Tuning an antibody against an acylphosphatase

The target is an acylphosphatase from the Bacteroidota/Chlorobiota group: MDELARAEFIVMGHVQGVGFRYFVYQNAVMLNLKGYVSNLMNGNVQVVVEGPKDAIEQLRKKLNQGPLHSYVQSIEFTYLDYKNEFDGFSIK

The starting binder is an antibody Fv: VH: QVQLLQSGAELVRPGSSVKISCKASGYTFTDYYMHWVKQRPGQGLEWIGQIFPGNGNTHYNGNFRDKATLTADKSSSTAYMHLSSLTSEDSAVYFCARFIDLRTSESYWGQGTLVTVSA VL: DIQMTQSPASLSVSVGETVTITCRASENIDGDLIWYQQKQGKSPQLLVYAAKFLADGVPSRFSGSGSGTQYSLKINSLQSEDFGSYYCQHLSSPPFTFGAGTKLEIK

Predicted starting complex, target first:
């Protein structure tokens, strides 16, 4: 049974310039997750999501795959306090 | 063998409405956004909006918010676009499309539906 | 909303020439850009995705490049089958707008 949660992913590797933000957008919407994805200045990709905890874990698996031309070296995953902050999923 | 098959050409009068269909096959309809694109004769491509058939969520280009309504029927794997209050400016070819899937590098477009608004 | 400024609007060129088409985004799109080719009377076909990767079956005479707000499609040694229209589109955030297009005509 899925409690609602909030999580942050910091995705590290060759993850910018490969369509990673759109890849995240497609998967998050498919999983009914809300939040956003952003390219960070240091070359990492940030994903912040709210939704069912099992959907967040499924997104985690998708992020480890990444889009075709990416290389995901590691992901920092953090649960945060749920805020019900988002009404959809956006690319920033 | 993904296919997006659109309904046939429409000849309609100003002030009326039209509903265009886009039947998807060869993939899981509820897993991808369906996009709609307008192309007036001899002109460029214009993004109308998108629908996610899995939950019905939509997003519209502001220029089409009062013109187009997007719906999806999961049981028939068919997306629809309803265009209202037609004018000559709505005469165009309309496409449904599944934009790029970045895991497979695949993109699919319907064959287009010509709508002609004639007095 | 992100606006895409595509240039030139049209080109009249000969087979064998090299062509460069450009798109400028009104804000950073971080390489989330697609190029399409459209033959008259046909649906658009994917040519380049993520600014620089060729779609399957696209000849190596096509190349995409750019970053930030400035992007280009280059066609080396143009062939007769390359005439038609070309469009860029960003996938950075909805609305996913297109450039106005470039019509490539035989001289």
């Amino acid at each position: 049974m899925d409690e609602l949660a909030r999580a942050e992913f910091i995705v590290m590797g060759h993850v910018q310039g490969v369509g990673f933000r759109y890849f995240v957008y497609q998967n998050a919407v498919m999983l009914n997750l809300k939040g956003y994805v952003s390219n960070l200045m240091n070359g990492n990709v940030q994903v912040v999501v709210e939704g069912p905890k099992d959907a967040i874990e499924q997104l985690r698996k998708k992020l480890n795959q990444g889009p075709l031309h990416s290389y995901v070296q590691s992901i920092e995953f953090t649960y945060l306090d749920y805020k019900n902050e988002f009404d959809g999923f956006s690319i920033k | 063998q993904v296919q997006l098959l659109q309904s046939g050409a429409e000849l309609v009068r100003p002030g009326s409405s039209v509903k265009i269909s886009c039947k998807a096959s060869g993939y899981t309809f509820t897993d991808y956004y369906m996009h709609w694109v307008k192309q007036r004769p001899g002109q460029g491509l214009e993004w109308i909006g998108q629908i996610f058939p899995g939950n019905g969520n939509t997003h519209y280009n502001g220029n089409f918010r009062d013109k187009a309504t997007l719906t999806a029927d999961k049981s028939s794997s068919t997306a629809y676009m309803h265009l209202s209050s037609l004018t000559s400016e709505d005469s165009a070819v309309y496409f449904c499309a599944r934009f790029i899937d970045l895991r497979t590098s695949e993109s699919y477009w319907g064959q287009g539906t010509l709508v002609t608004v004639s007095a | 909303d992100i606006q895409m400024t595509q240039s030139p609007a049209s080109l009249s060129v000969s087979v064998g020439e090299t062509v460069t088409i450009t798109c400028r985004a009104s804000e950073n799109i971080d390489g989330d850009l697609i190029w399409y080719q459209q033959k008259q009377g046909k649906s658009p076909q994917l040519l380049v995705y993520a600014a620089k990767f060729l779609a399957d079956g696209v000849p190596s005479r096509f190349s995409g490049s750019g970053s930030g707000t400035q992007y280009s499609l280059k066609i080396n040694s143009l062939q007769s089958e390359d005439f038609g229209s070309y469009y860029c589109q960003h996938l950075s955030s909805p609305p996913f707008t297109f450039g106005a297009g470039t019509k490539l005509e035989i001289k």

The site centres on a target helix bearing Arg21, Tyr22, Phe23, Tyr25, Gln26, Val29 and Met30, with neighbouring loops at Gly17 to Gly19 and Gly66 to His69. Antibody residues are labelled HC (heavy chain) or LC (light chain) and numbered sequentially along each chain; unlabelled residues are the target's. Every structure and binding effect here comes from computation, not measurement. Each round tests a swap against the baseline, the best design so far.

The first round tries LC P94N in CDR-L3, where the proline only grazes Tyr25. The swap is predicted to be harmless but no help. Asparagine hydrogen-bonds to Tyr25, perhaps gaining no more than it gives up in bonds to water. Proline stays.

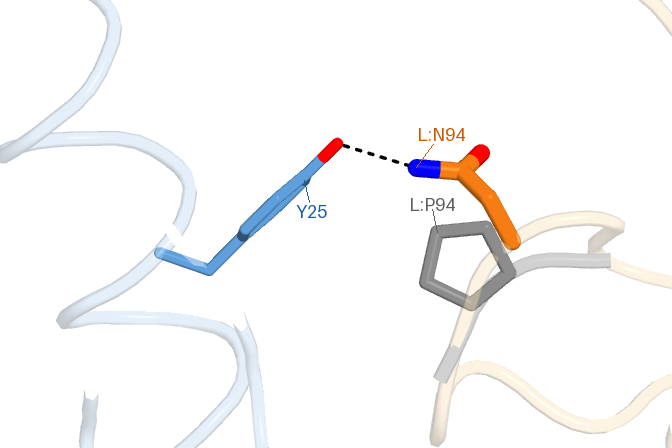
LC P94N beside Tyr25, with the old side chain gray, the new one orange and the target blue. These views use one predicted model apiece and draw its polar contacts as dashes; the text goes by what most predictions agree on, which may be fewer bonds.

Next is HC D31I, replacing a CDR-H1 aspartate that rests against Met30. Predicted affinity is about the same. Isoleucine also meets Met30, so a greasier side chain seems to add little, and aspartate remains.

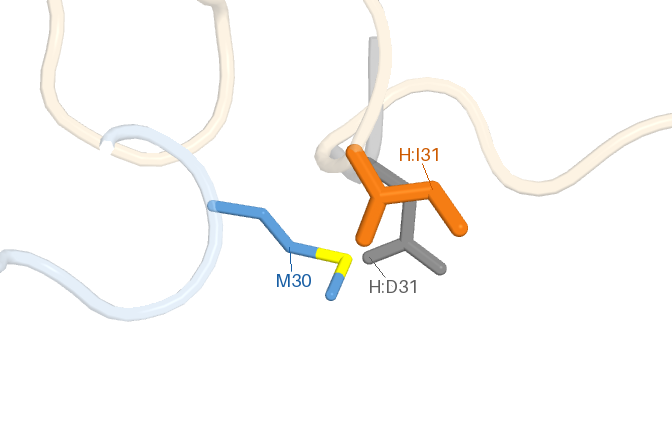
HC D31I next to Met30.

HC L102F alters a CDR-H3 leucine that touches Gly19, Tyr22 and Phe23 and forms a backbone-to-backbone hydrogen bond with Leu68. This is predicted to stabilize the complex, and it joins the baseline. Phenylalanine keeps all but the Phe23 contact, while a hydrogen bond to Gln26 shifts from the backbone of HC Ile100 to that of HC Asp31. A flat ring probably fits better against Tyr22 and the surface left open by Gly19, which has no side chain.

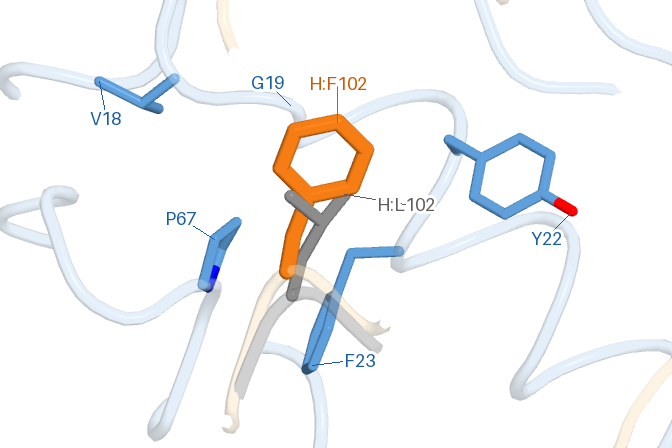
HC L102F among Val18, Gly19, Tyr22, Phe23 and Pro67.

In CDR-L2, LC F53I replaces a ring lying against Val18 and His69. Predicted affinity is far lower, so phenylalanine stays. Isoleucine reaches only His69, and HC Asp31 loses its bond to Gln26. A branched side chain may be a poor substitute for an aromatic face beside the histidine.

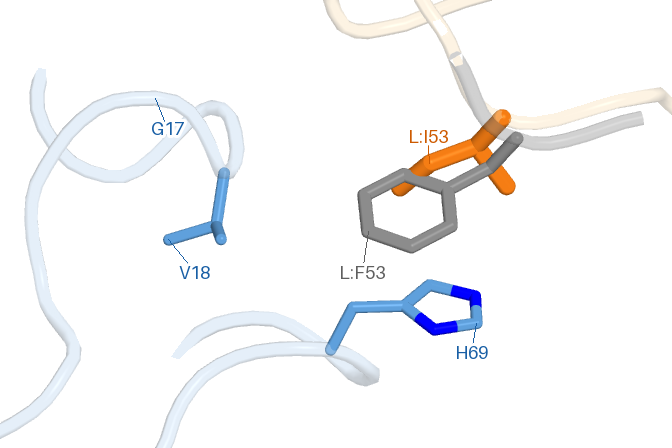
LC F53I near Gly17, Val18 and His69.

HC F102G removes the ring that sits on Gly19 and Tyr22. By the model, this design is much less likely to bind, and it is dropped. No reliable bound arrangement emerges to inspect, but glycine would be expected to leave a gap and loosen the loop that bonds to Leu68.

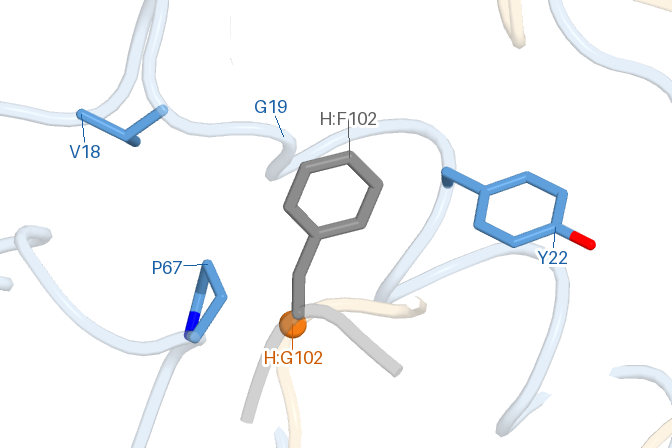
HC F102G with Val18, Gly19, Tyr22 and Pro67.

LC Y49R changes a framework tyrosine that both leans on His69 and hydrogen-bonds to it. The swap is predicted to be very harmful, and tyrosine remains. The model cannot place this antibody with confidence. Plausibly, a flexible, positively charged arginine cannot reproduce the way the ring and hydroxyl meet the histidine.

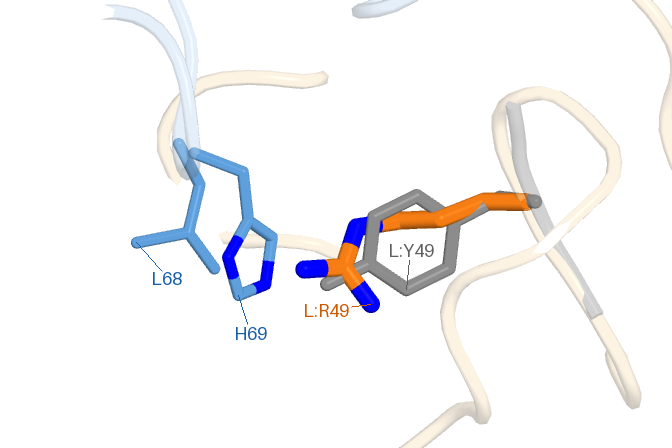
LC Y49R beside Leu68 and His69.

HC Y33F takes the hydroxyl off a CDR-H1 tyrosine that hydrogen-bonds to Tyr25 and touches both Tyr25 and Val29. Predicted affinity is higher, and the swap is carried forward. Phenylalanine still meets both and adds Gln26, by contact and through a backbone hydrogen bond. HC Asn55 gains bonds to Asn32 and the Val29 backbone, and HC Asn57 reaches Val29, while HC Asp31 lets go of Gln26 and Met30. Shedding the hydroxyl seems to let the heavy chain settle more snugly on the helix.

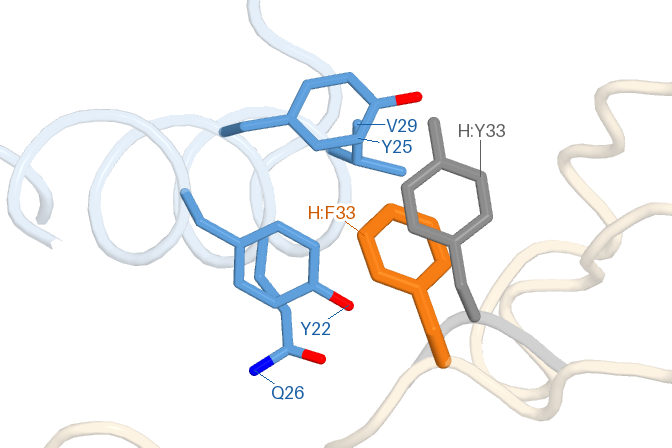
HC Y33F against Tyr22, Tyr25, Gln26 and Val29.

LC F53Y adds a hydroxyl to the ring touching Val18 and His69. It is predicted to be neutral, leaving the baseline as it is. Like isoleucine, tyrosine contacts His69 and loses Val18. That lost contact alone therefore cannot explain the predicted cost of isoleucine, and the aromatic ring looks like the important feature.

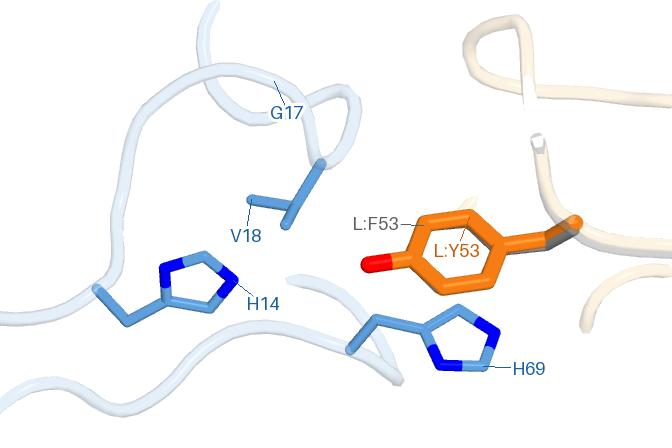
LC F53Y near His14, Gly17, Val18 and His69.

HC F102H exchanges the phenylalanine, which now touches Pro67 as well as Gly19 and Tyr22. Predicted affinity hardly moves, and phenylalanine is kept. Histidine preserves all of these contacts and the Leu68 backbone bond, suggesting that a flat ring can be fairly polar and still fit.

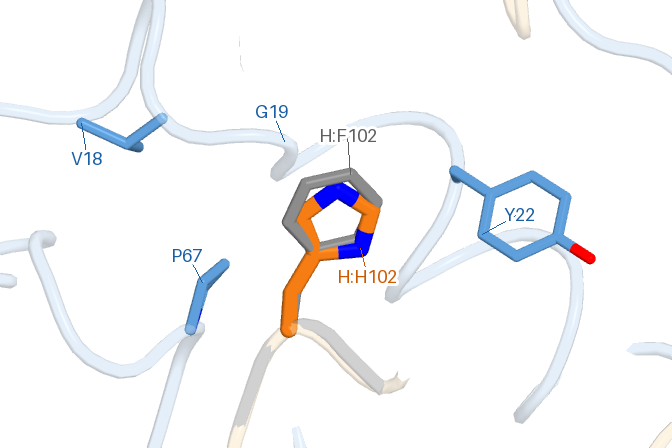
HC F102H among Val18, Gly19, Tyr22 and Pro67.

HC F102N puts an amide in place of that same ring against Gly19, Tyr22 and Pro67. It is predicted to destabilize the complex severely and is discarded. Asparagine keeps the Leu68 bond and adds one to the Gly19 backbone, but the close packing disappears. HC Arg103 also loses its bond to the Gly66 backbone and ends up near the like charge of Lys62. One new hydrogen bond apparently cannot repay the loss of a ring's broad surface.

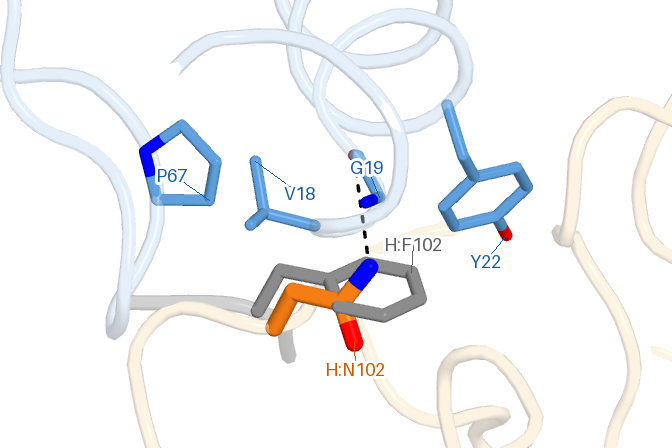
HC F102N with Val18, Gly19, Tyr22 and Pro67.

In CDR-H2, HC F52M replaces a phenylalanine resting on Val29 and Met30. The swap is predicted to be helpful and enters the baseline. Methionine holds both contacts and extends to Gln26. HC Tyr32 now meets Gln26 too, and HC Asn55 bonds to the Met30 backbone. A long, flexible, nonpolar chain probably follows this part of the helix better than a rigid ring.

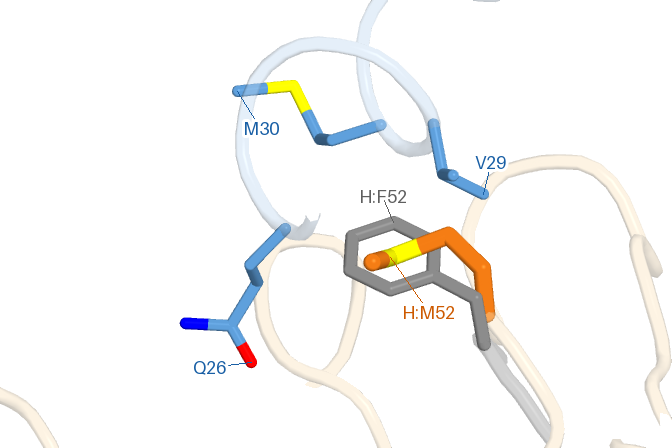
HC F52M against Gln26, Val29 and Met30.

HC M52T then shortens the side chain spanning Gln26, Val29 and Met30. The model makes this design less likely to bind, so methionine stays. Threonine misses Gln26, and although HC Phe33 picks up Met30, HC Asn55 loses both bonds to the target backbone and HC Asn57 leaves Val29. A short, branched, polar residue may seat the whole loop less well.

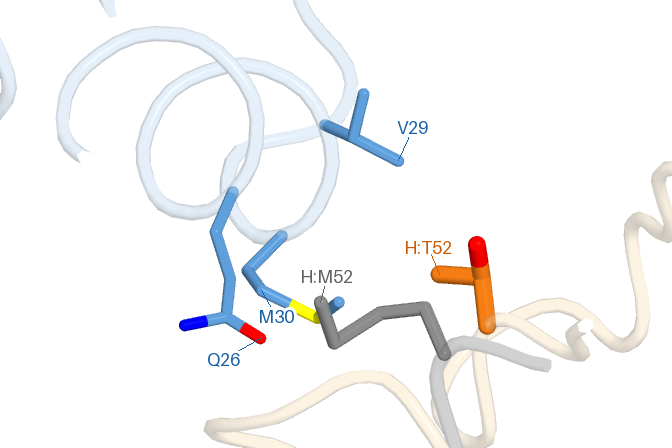
HC M52T against Gln26, Val29 and Met30.

Further along that loop, HC N57G removes a side chain touching Val29. It is predicted to be harmless, with no gain to adopt. Glycine makes no lasting contact, HC Met52 slips off Gln26, and HC Asn55 loses its Met30 bond. None of these contacts seems essential, so they are unlikely to be the whole reason methionine is favored.

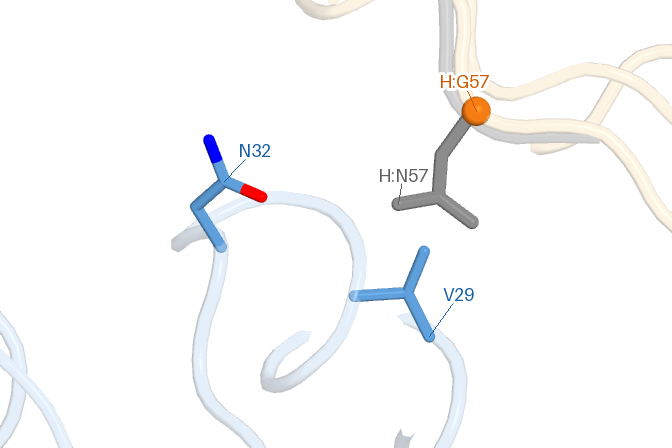
HC N57G near Val29 and Asn32.

LC S93T adds a methyl group to a CDR-L3 serine that just brushes Ile91. Predicted affinity is essentially unchanged, and serine stays. Threonine's contact is equally faint, as expected at the rim of an interface.

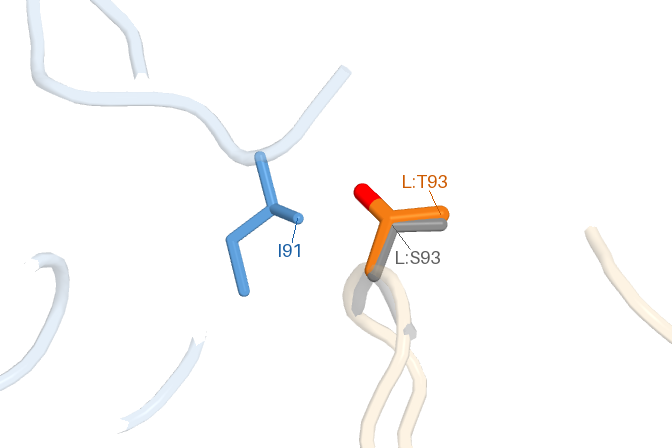
LC S93T near Ile91.

LC F96Y modifies a CDR-L3 ring lying against Tyr22 and Tyr25. The complex is predicted to be about as stable as before, so the baseline holds. Tyrosine keeps Tyr22 but loses Tyr25, which suggests that the latter contact matters little.

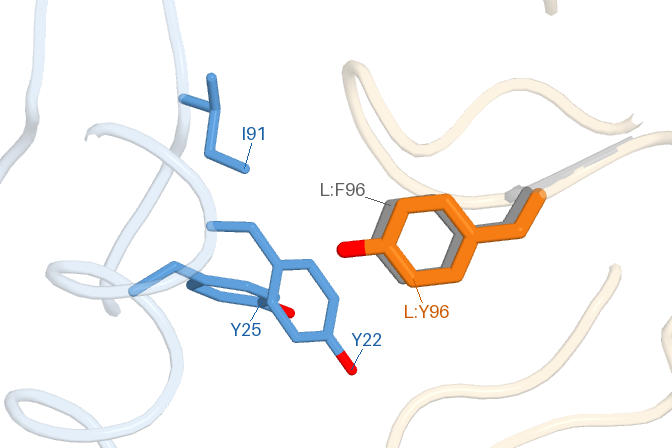
LC F96Y with Tyr22, Tyr25 and Ile91.

LC F96D trades the same ring on Tyr22 and Tyr25 for a short acid. By the model, the design is about equally likely to bind, and phenylalanine remains. Aspartate has no persistent target contact, and HC Met52 loses Gln26. HC Phe33 gains Tyr22 and may compensate, though the contacts do not fully explain such tolerance.

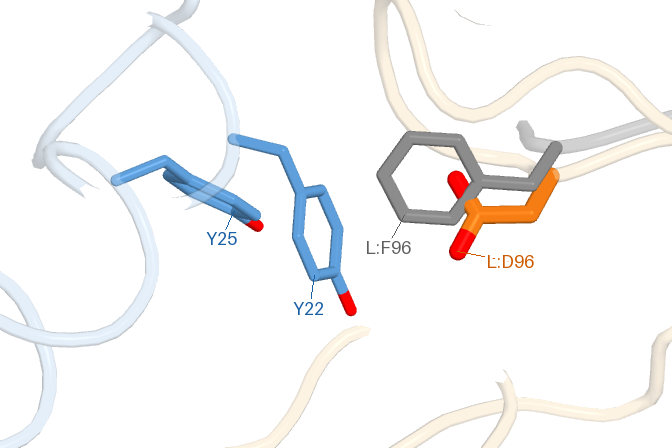
LC F96D beside Tyr22 and Tyr25.

LC L91V trims a CDR-L3 leucine that touches Tyr22. This is predicted to be neither helpful nor harmful, and leucine is retained. Valine still reaches Tyr22, so a smaller nonpolar group seems sufficient, even though HC Met52 again loses Gln26.

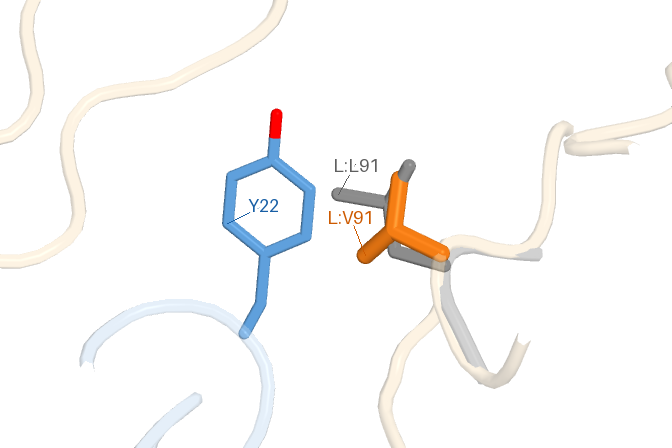
LC L91V beside Tyr22.

The best design overall carries HC Y33F + F52M + L102F. Its modelled interface is confident, and its predicted affinity is far higher than that of the starting antibody.

Its sequence is: VH: QVQLLQSGAELVRPGSSVKISCKASGYTFTDYFMHWVKQRPGQGLEWIGQIMPGNGNTHYNGNFRDKATLTADKSSSTAYMHLSSLTSEDSAVYFCARFIDFRTSESYWGQGTLVTVSA VL: DIQMTQSPASLSVSVGETVTITCRASENIDGDLIWYQQKQGKSPQLLVYAAKFLADGVPSRFSGSGSGTQYSLKINSLQSEDFGSYYCQHLSSPPFTFGAGTKLEIK

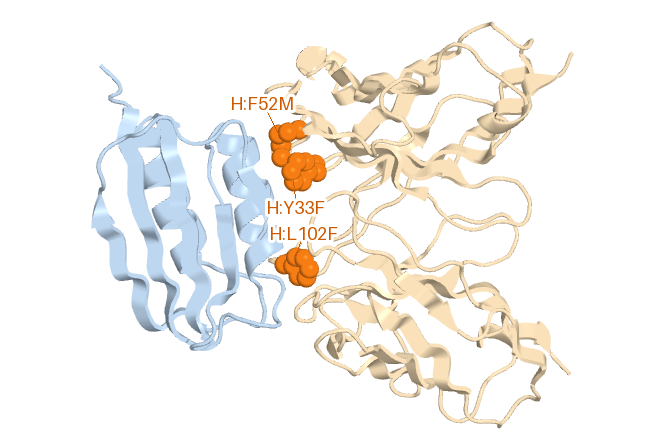
The final complex, with the target pale blue, the binder pale orange and the changed side chains as orange spheres.

For this target, the predictions favor a flat ring, phenylalanine or histidine, at HC 102 against Gly19, Tyr22 and Pro67. Beside His69 they favor tyrosine at LC 49 and phenylalanine or tyrosine at LC 53. Along the helix from Tyr25 to Met30, they prefer nonpolar side chains that follow the surface: phenylalanine at HC 33 and methionine at HC 52. The salt bridges from LC Asp30 and LC Asp32 to Arg21 appear in both the starting and final models, but their worth is untested.

The swaps to avoid, by the model, are glycine or asparagine at HC 102, arginine at LC 49, isoleucine at LC 53 and threonine at HC 52. HC 31 and 57 and LC 91, 93, 94 and 96 tolerate the replacements tried. Across these rounds, the predictions reward a well-fitting side chain more than an extra hydrogen bond.